Target: an SCP2 domain-containing protein from Actinomycetota.

Target sequence: MAKFLTHDWLQALNDTVNEHEGFRKAIASTDLTLQFEVPDAPEGAENRYFLAIKGGALVAGAGDATEPDATITNDYETAMAISKGATNTQMAFMTGKMKVAGNMAKIMMNQAVFNSFADAASGVTVEY

Starting minibinder: SNLFRKFEAILIEYGVRARKGKVSPRAVELVRRYVDQTANAPKVPDEDIDRTHDELLAEFAKVQ

Predicted structure:
């Protein structure tokens, strides 16, 4: 069990999603690095983290990526709703709950990666 | 390419409007269609993609 949006949660993501067969297939040739910002994250949670996909694997880390393709900004409520599966990244963007800066086209053309990540990440037991 | 430049530009404008609450339900449907059509180029004719782009711009003009 990992508390949402903490170092433990990022570690659990790393451990869980890289073992997911469907996710590994979806990212086999993907090169995508995303910076995440959650400015209203509560104390003890990471208000900045990144997901880096390259070489057929994902790295989730606290803080800043070196050269992100895009920066995604969600409030905490939206980030939690996505993690719980109550909404998804595309719907959050479509309804104005998500800000994207940078390579928007690269994000939109890789929606299968986001969907597969959500499936794989659902295997993490998360404390909210 | 001109297709991807138009796609990126309108998505940026959509995002700004959506965050301000300035998109109609029709605009939400149109942007979903536009993303799907663009992801399926060249199987989807450019004329259809351009029509969806223009409909989305027209929909933006209805909401201020």
């Amino acid at each position: 069990m990992a508390k949402f949006l903490t170092h433990d949660w990022l570690q659990a993501l790393n451990d869980t999603v890289n073992e997911h067969e469907g996710f590994r297939k979806a990212i086999a040739s993907t090169d995508l690095t995303l910076q995440f910002e959650v400015p209203d994250a509560p104390e003890g949670a990471e208000n900045r983290y990144f997901l880096a996909i390259k070489g057929g694997a994902l790295v989730a880390g606290a803080g800043d990526a070196t050269e992100p393709d895009a920066t995604i900004t969600n409030d905490y409520e939206t980030a939690m709703a996505i993690s719980k599966g109550a909404t998804n990244t595309q719907m959050a963007f479509m309804t104005g709950k998500m800000k994207v800066a940078g390579n928007m086209a690269k994000i939109m053309m890789n929606q299968a990666v986001f969907n597969s990540f959500a499936d794989a990440a659902s295997g993490v037991t998360v404390e909210y | 390419s001109n297709l991807f430049r138009k796609f990126e530009a309108i998505l940026i404008e959509y995002g700004v409007r959506a965050r301000k609450g300035k998109v109609s339900p029709r605009a939400v449907e149109l942007v979903r269609r536009y993303v799907d059509q663009t992801a399926n180029a060249p199987k989807v004719p450019d004329e259809d993609i351009d029509r969806t782009h223009d409909e989305l711009l027209a929909e933006f003009a209805k909401v201020q």

Every structure and binding outcome described here comes from computation, not from experiment.

## Mutant 1: L11V and R19F

If L11V and R19F go ahead, the template (the best design so far, here the starting one) is predicted to remain by far the better binder. In the binder's first helix, L11 rests against target M104 and M108, and R19 against target G96 and K99. With one shortened and the other made aromatic, the mutant finds no reliable placement. Either change could be responsible.

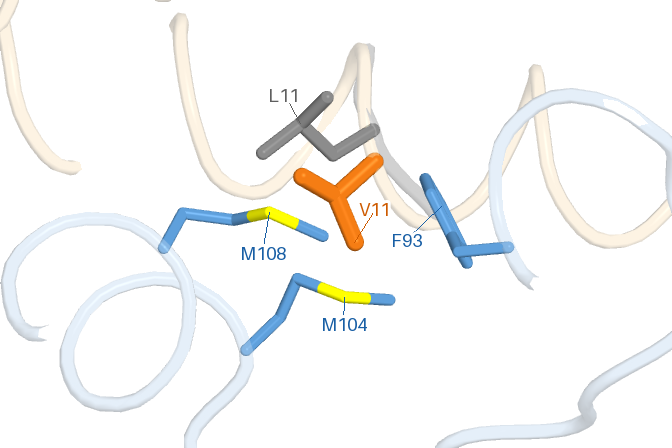
L11V overlaid on the template's pose, with the old side chain gray, the new one orange, and target F93, M104 and M108 blue. Throughout, dashed lines are the polar contacts of just the one model drawn; some don't hold up in repeat predictions, and the text doesn't count them.

## Mutant 2: V31A

Status of V31A: predicted affinity diminished versus the template. V31, in the binder's second helix, contacts target M94, and with alanine the binding mode becomes uncertain. In this sequence, losing two methyl groups may leave too little nonpolar surface against the methionine.

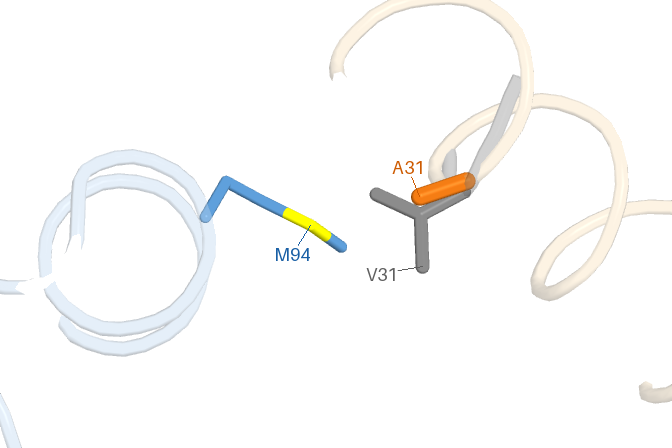
V31A overlaid on the template's pose, beside target M94.

## Mutant 3: Y14A

Y14A vs. the template: predicted to be weaker. Binder Y14 lies against target F93 and M94 and hydrogen bonds to the M94 backbone. Alanine has neither the ring nor the hydroxyl, which probably explains why the mutant cannot be placed with confidence.

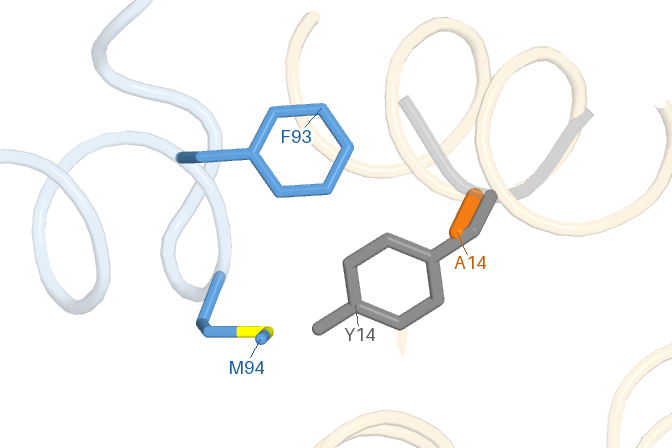
Y14A on the template's pose, with target F93 and M94.

## Mutant 4: R32I

Carrying R32I, the binder is predicted to bind better than the template. R32, in the second helix, only grazes target Q90, M91 and M94, whereas isoleucine settles against M94. A compact hydrophobic side chain likely suits this methionine-rich surface better than a flexible, charged one. R32I joins the template.

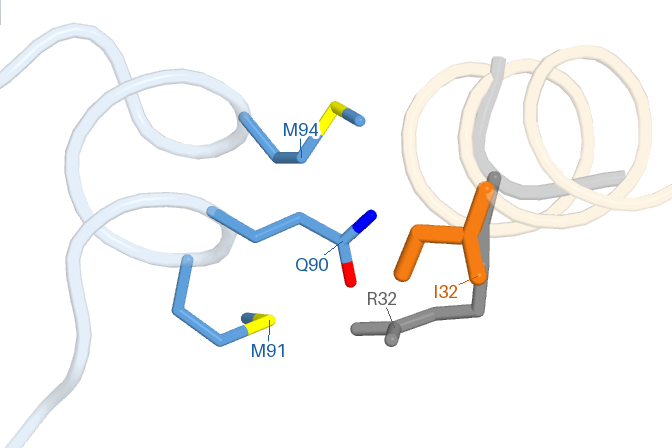
R32I beside target Q90, M91 and M94.

## Mutant 5: L11F

If L11F is made, the template is expected to stay much the better binder. The leucine's packing against target M104 and M108 gives way to an uncertain binding mode. Phenylalanine is also hydrophobic, so its larger, flatter shape is the likely problem.

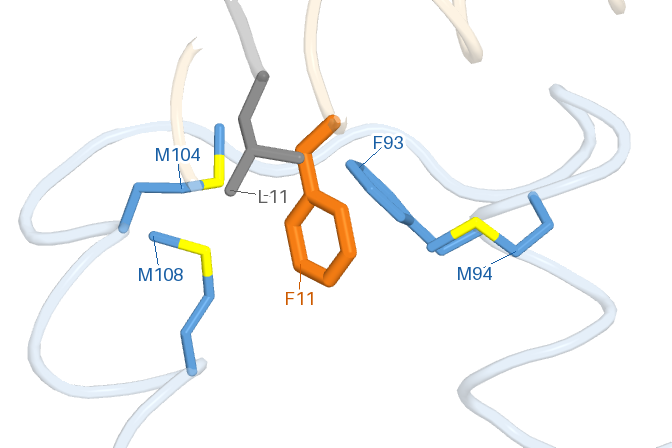
L11F among target F93, M94, M104 and M108.

## Mutant 6: V31A alongside I32

Status of V31A on the current template: predicted affinity greatly improved. A31 keeps the contact with target M94, while binder I32 gains target M91 and binder V35 gains target M108. The smaller residue may let the second helix sit closer, a benefit only once isoleucine is next door to supply packing. This mutant differs from mutant 2 only at position 32, so a single neighbor reverses the effect of the change. V31A is carried forward.

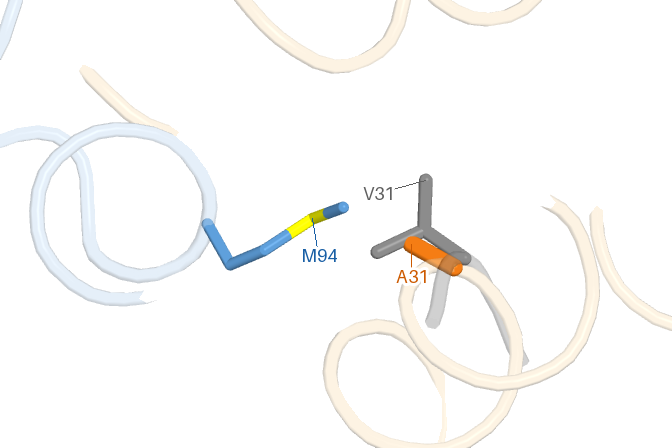
V31A next to target M94.

## Mutant 7: V63I

V63I vs. the template: computed to be far weaker. Position 63 lies in a loop at the binder's C-terminal end, where neither residue keeps in touch with the target. Binder I32 loses its contact with target M91, but the contacts do not explain how this arises.

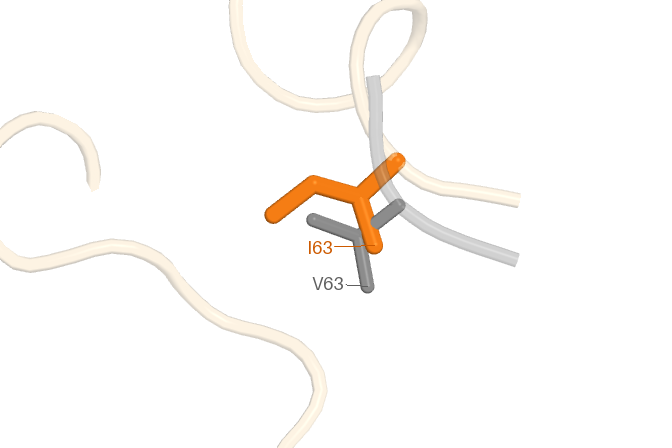
V63I, with no target residue near enough to draw.

## Mutant 8: E8I

Carrying E8I, the binder is modelled as binding far worse than the template. E8, in the first helix, leans on target A105, and the mutant has no dependable pose. A branched, nonpolar side chain may fit poorly where glutamate can touch the target while keeping its charged tip in water.

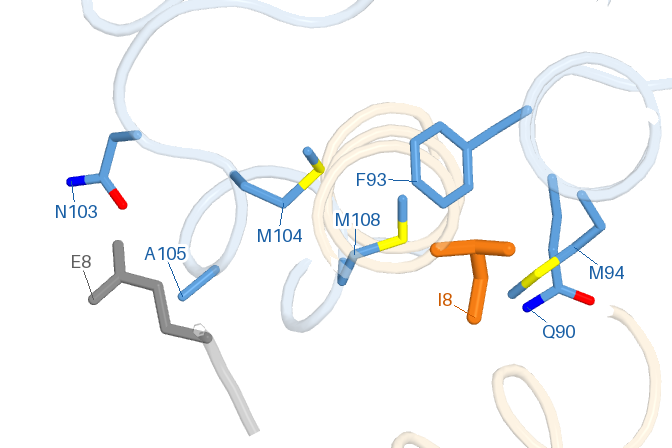
E8I on the template's pose, near target residues including N103, M104, A105 and M108.

## Mutant 9: R19L and V35Y

If R19L and V35Y go in together, the template is predicted to keep a wide lead. Binder R19 contacts target G96 and K99, and binder V35 contacts target M94 and M108, but the mutant yields no convincing complex. Leucine may lack arginine's reach, or tyrosine may crowd the methionines; the two effects cannot be separated here.

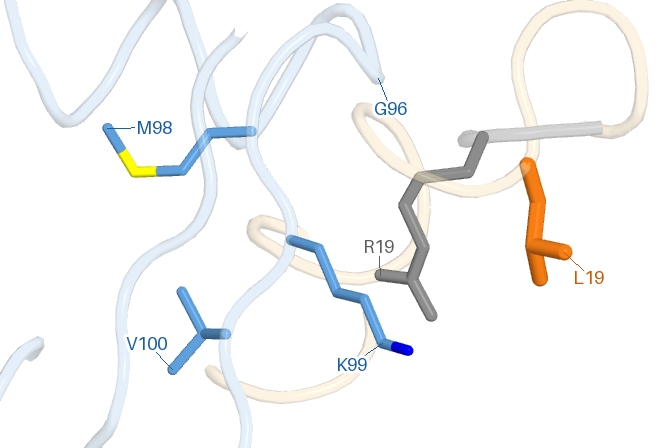
R19L on the template's pose, with target G96, M98, K99 and V100.

## Mutant 10: F4M and T38V

Status of F4M with T38V: computed affinity improved over the template. In the first helix, F4 touches target A105, whereas M4 reaches target M109. In the second, V38 keeps threonine's contact with M109 while trading a hydroxyl for a methyl, plausibly a better match for methionine. Binder E8 also gains packing against target M104 and a hydrogen bond to its backbone. Neither change can be credited alone, and both enter the template.

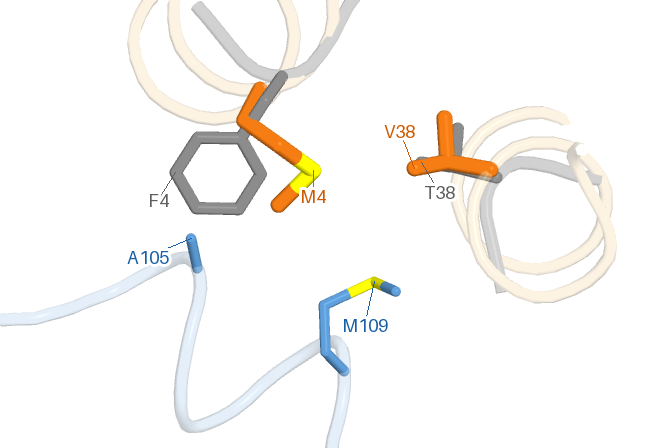
F4M and T38V with target A105 and M109.

## Mutant 11: G15I

G15I vs. the template: much weaker in the prediction. G15, in the first helix, just brushes target F93, and with isoleucine no clear binding mode emerges. The gap there is probably too narrow for a bulky, branched side chain.

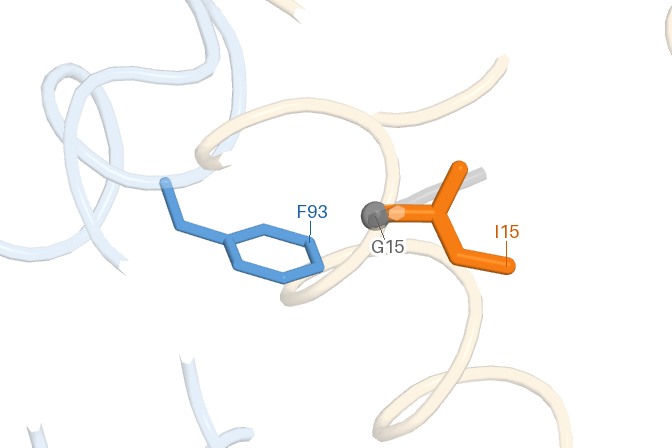
G15I on the template's pose, beside target F93.

## Mutant 12: G15S

Carrying G15S, the binder is expected to bind much like the template. Serine contacts target F93 and M104 where glycine hardly reaches F93, and binder L11 gains target F93 and A105. However, binder M4 loses target M109, and binder E8 loses both its interactions with target M104. A small residue seems to fit, with gains and losses roughly cancelling. The template keeps G15.

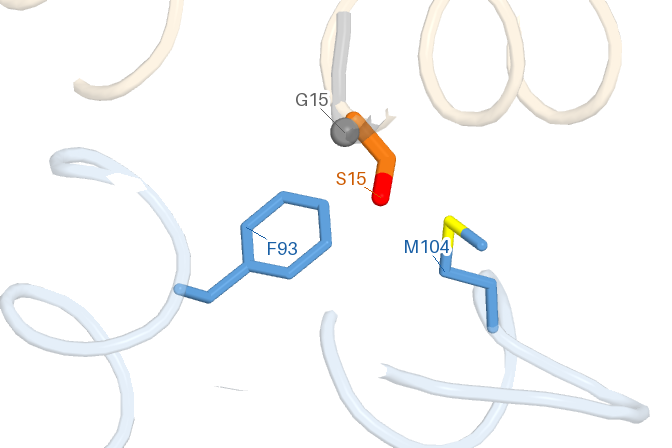
G15S with target F93 and M104.

## Mutant 13: M4L

If M4L goes ahead, the template is predicted to be roughly matched. Methionine touches target M109, while leucine makes no lasting contact with the target. That contact therefore appears to contribute little. M4 stays.

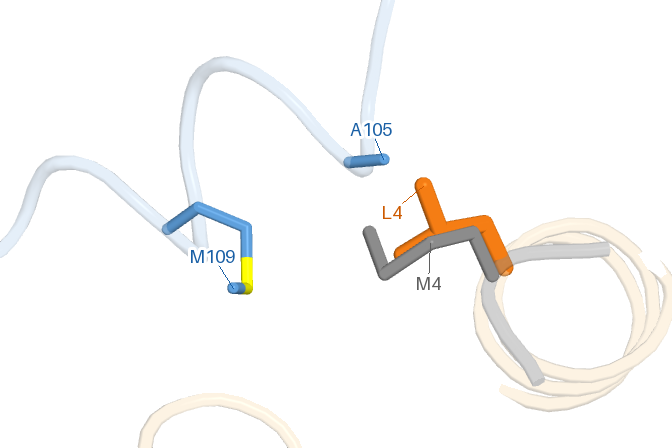
M4L near target A105 and M109.

## Mutant 14: I12Q

Status of I12Q: predicted affinity about the same as the template's. At this first-helix position, glutamine preserves isoleucine's packing against target M104 and adds a hydrogen bond to the backbone of target G102. Binder E8 gains another, to the backbone of target A105. These bonds may only repay the cost of taking polar groups out of water. I12 is kept.

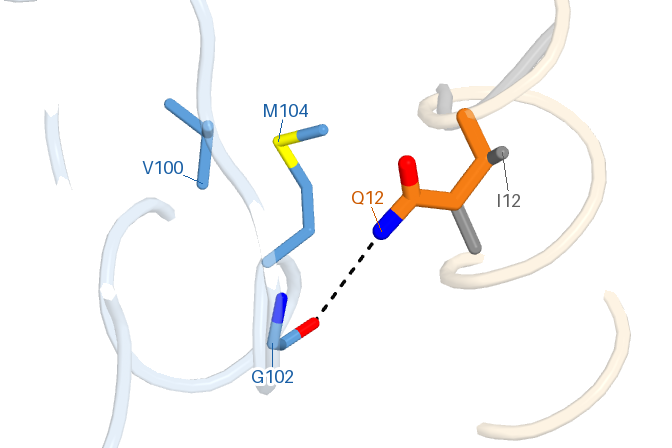
I12Q with target V100, G102 and M104.

## Mutant 15: V35K

V35K vs. the template: predicted to be far weaker. Binder V35 sits against target M108; lysine instead hydrogen bonds to target Q90 and touches target Q111. Binder E8 also loses its packing against target M104. The new polar contacts seem a poor exchange for hydrophobic packing on methionine.

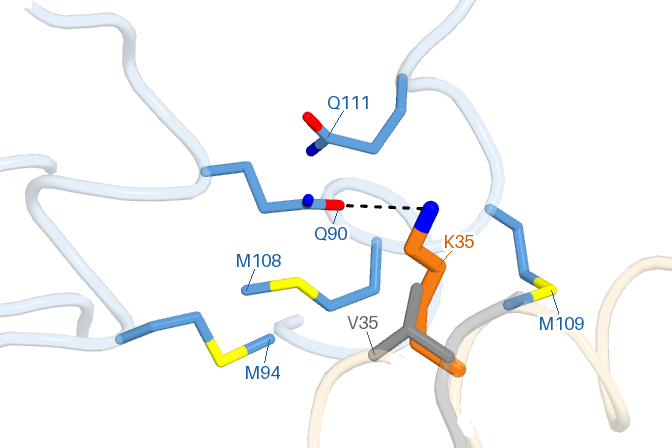
V35K among target Q90, M94, M108, M109 and Q111.

## Mutant 16: R19N

Carrying R19N, the binder is predicted to bind far worse than the template. Arginine lies along target G96 and K99, in a loop and a strand respectively, and asparagine leaves the pose unresolved. Arginine's length or its guanidinium group may be needed, which is also consistent with the paired changes in mutants 1 and 9.

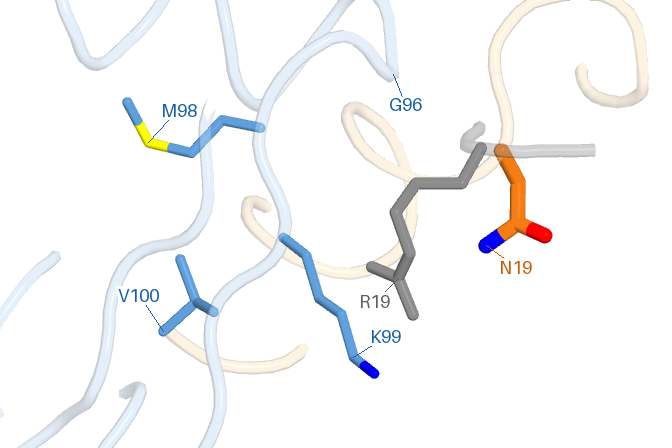
R19N on the template's pose, with target G96, M98, K99 and V100.

## The final design

The best design overall carries F4M, V31A, R32I and T38V. Its interface is modelled with confidence, and it is predicted to bind far better than the start.

Final sequence: SNLMRKFEAILIEYGVRARKGKVSPRAVELAIRYVDQVANAPKVPDEDIDRTHDELLAEFAKVQ

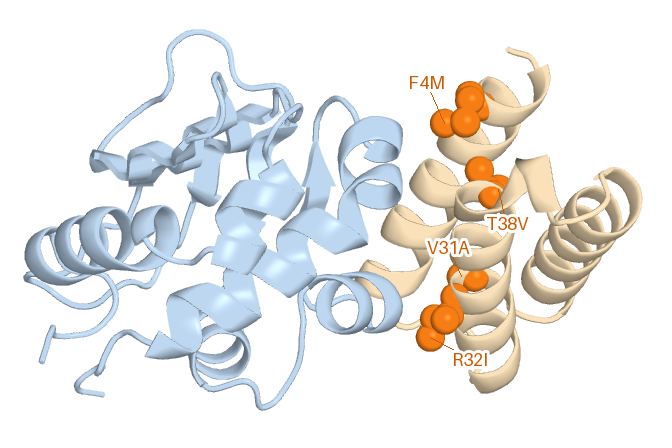
The final complex, with the target pale blue, the binder pale orange, and side chains that differ from the start as orange spheres.

## What this target wants

The predictions favor two binder helices presenting well-fitted, mostly nonpolar side chains to the target's methionine-rich surface. On the first helix, they favor aromatic F7 against target A105, M108 and M109 (a position never varied), leucine at 11 against target M108, and tyrosine at 14 against target F93 and M94. Two charged binder residues are also worth keeping: E8, which bonds to the backbone of target M104, and R19, which reaches target G96 and K99. Binder position 15 should stay small, as glycine or serine, while 4 accepts methionine or leucine and 12 accepts isoleucine or glutamine.

On the second helix, the predictions favor compact hydrophobic residues: A31 together with I32 over target M94 and M91, V35 on target M108, and V38 on target M109. They disfavor extra bulk at binder positions 11 and 15, removing the ring at 14, shortening 19, isoleucine at 8 or 63, lysine at 35, and alanine at 31 while 32 is still arginine.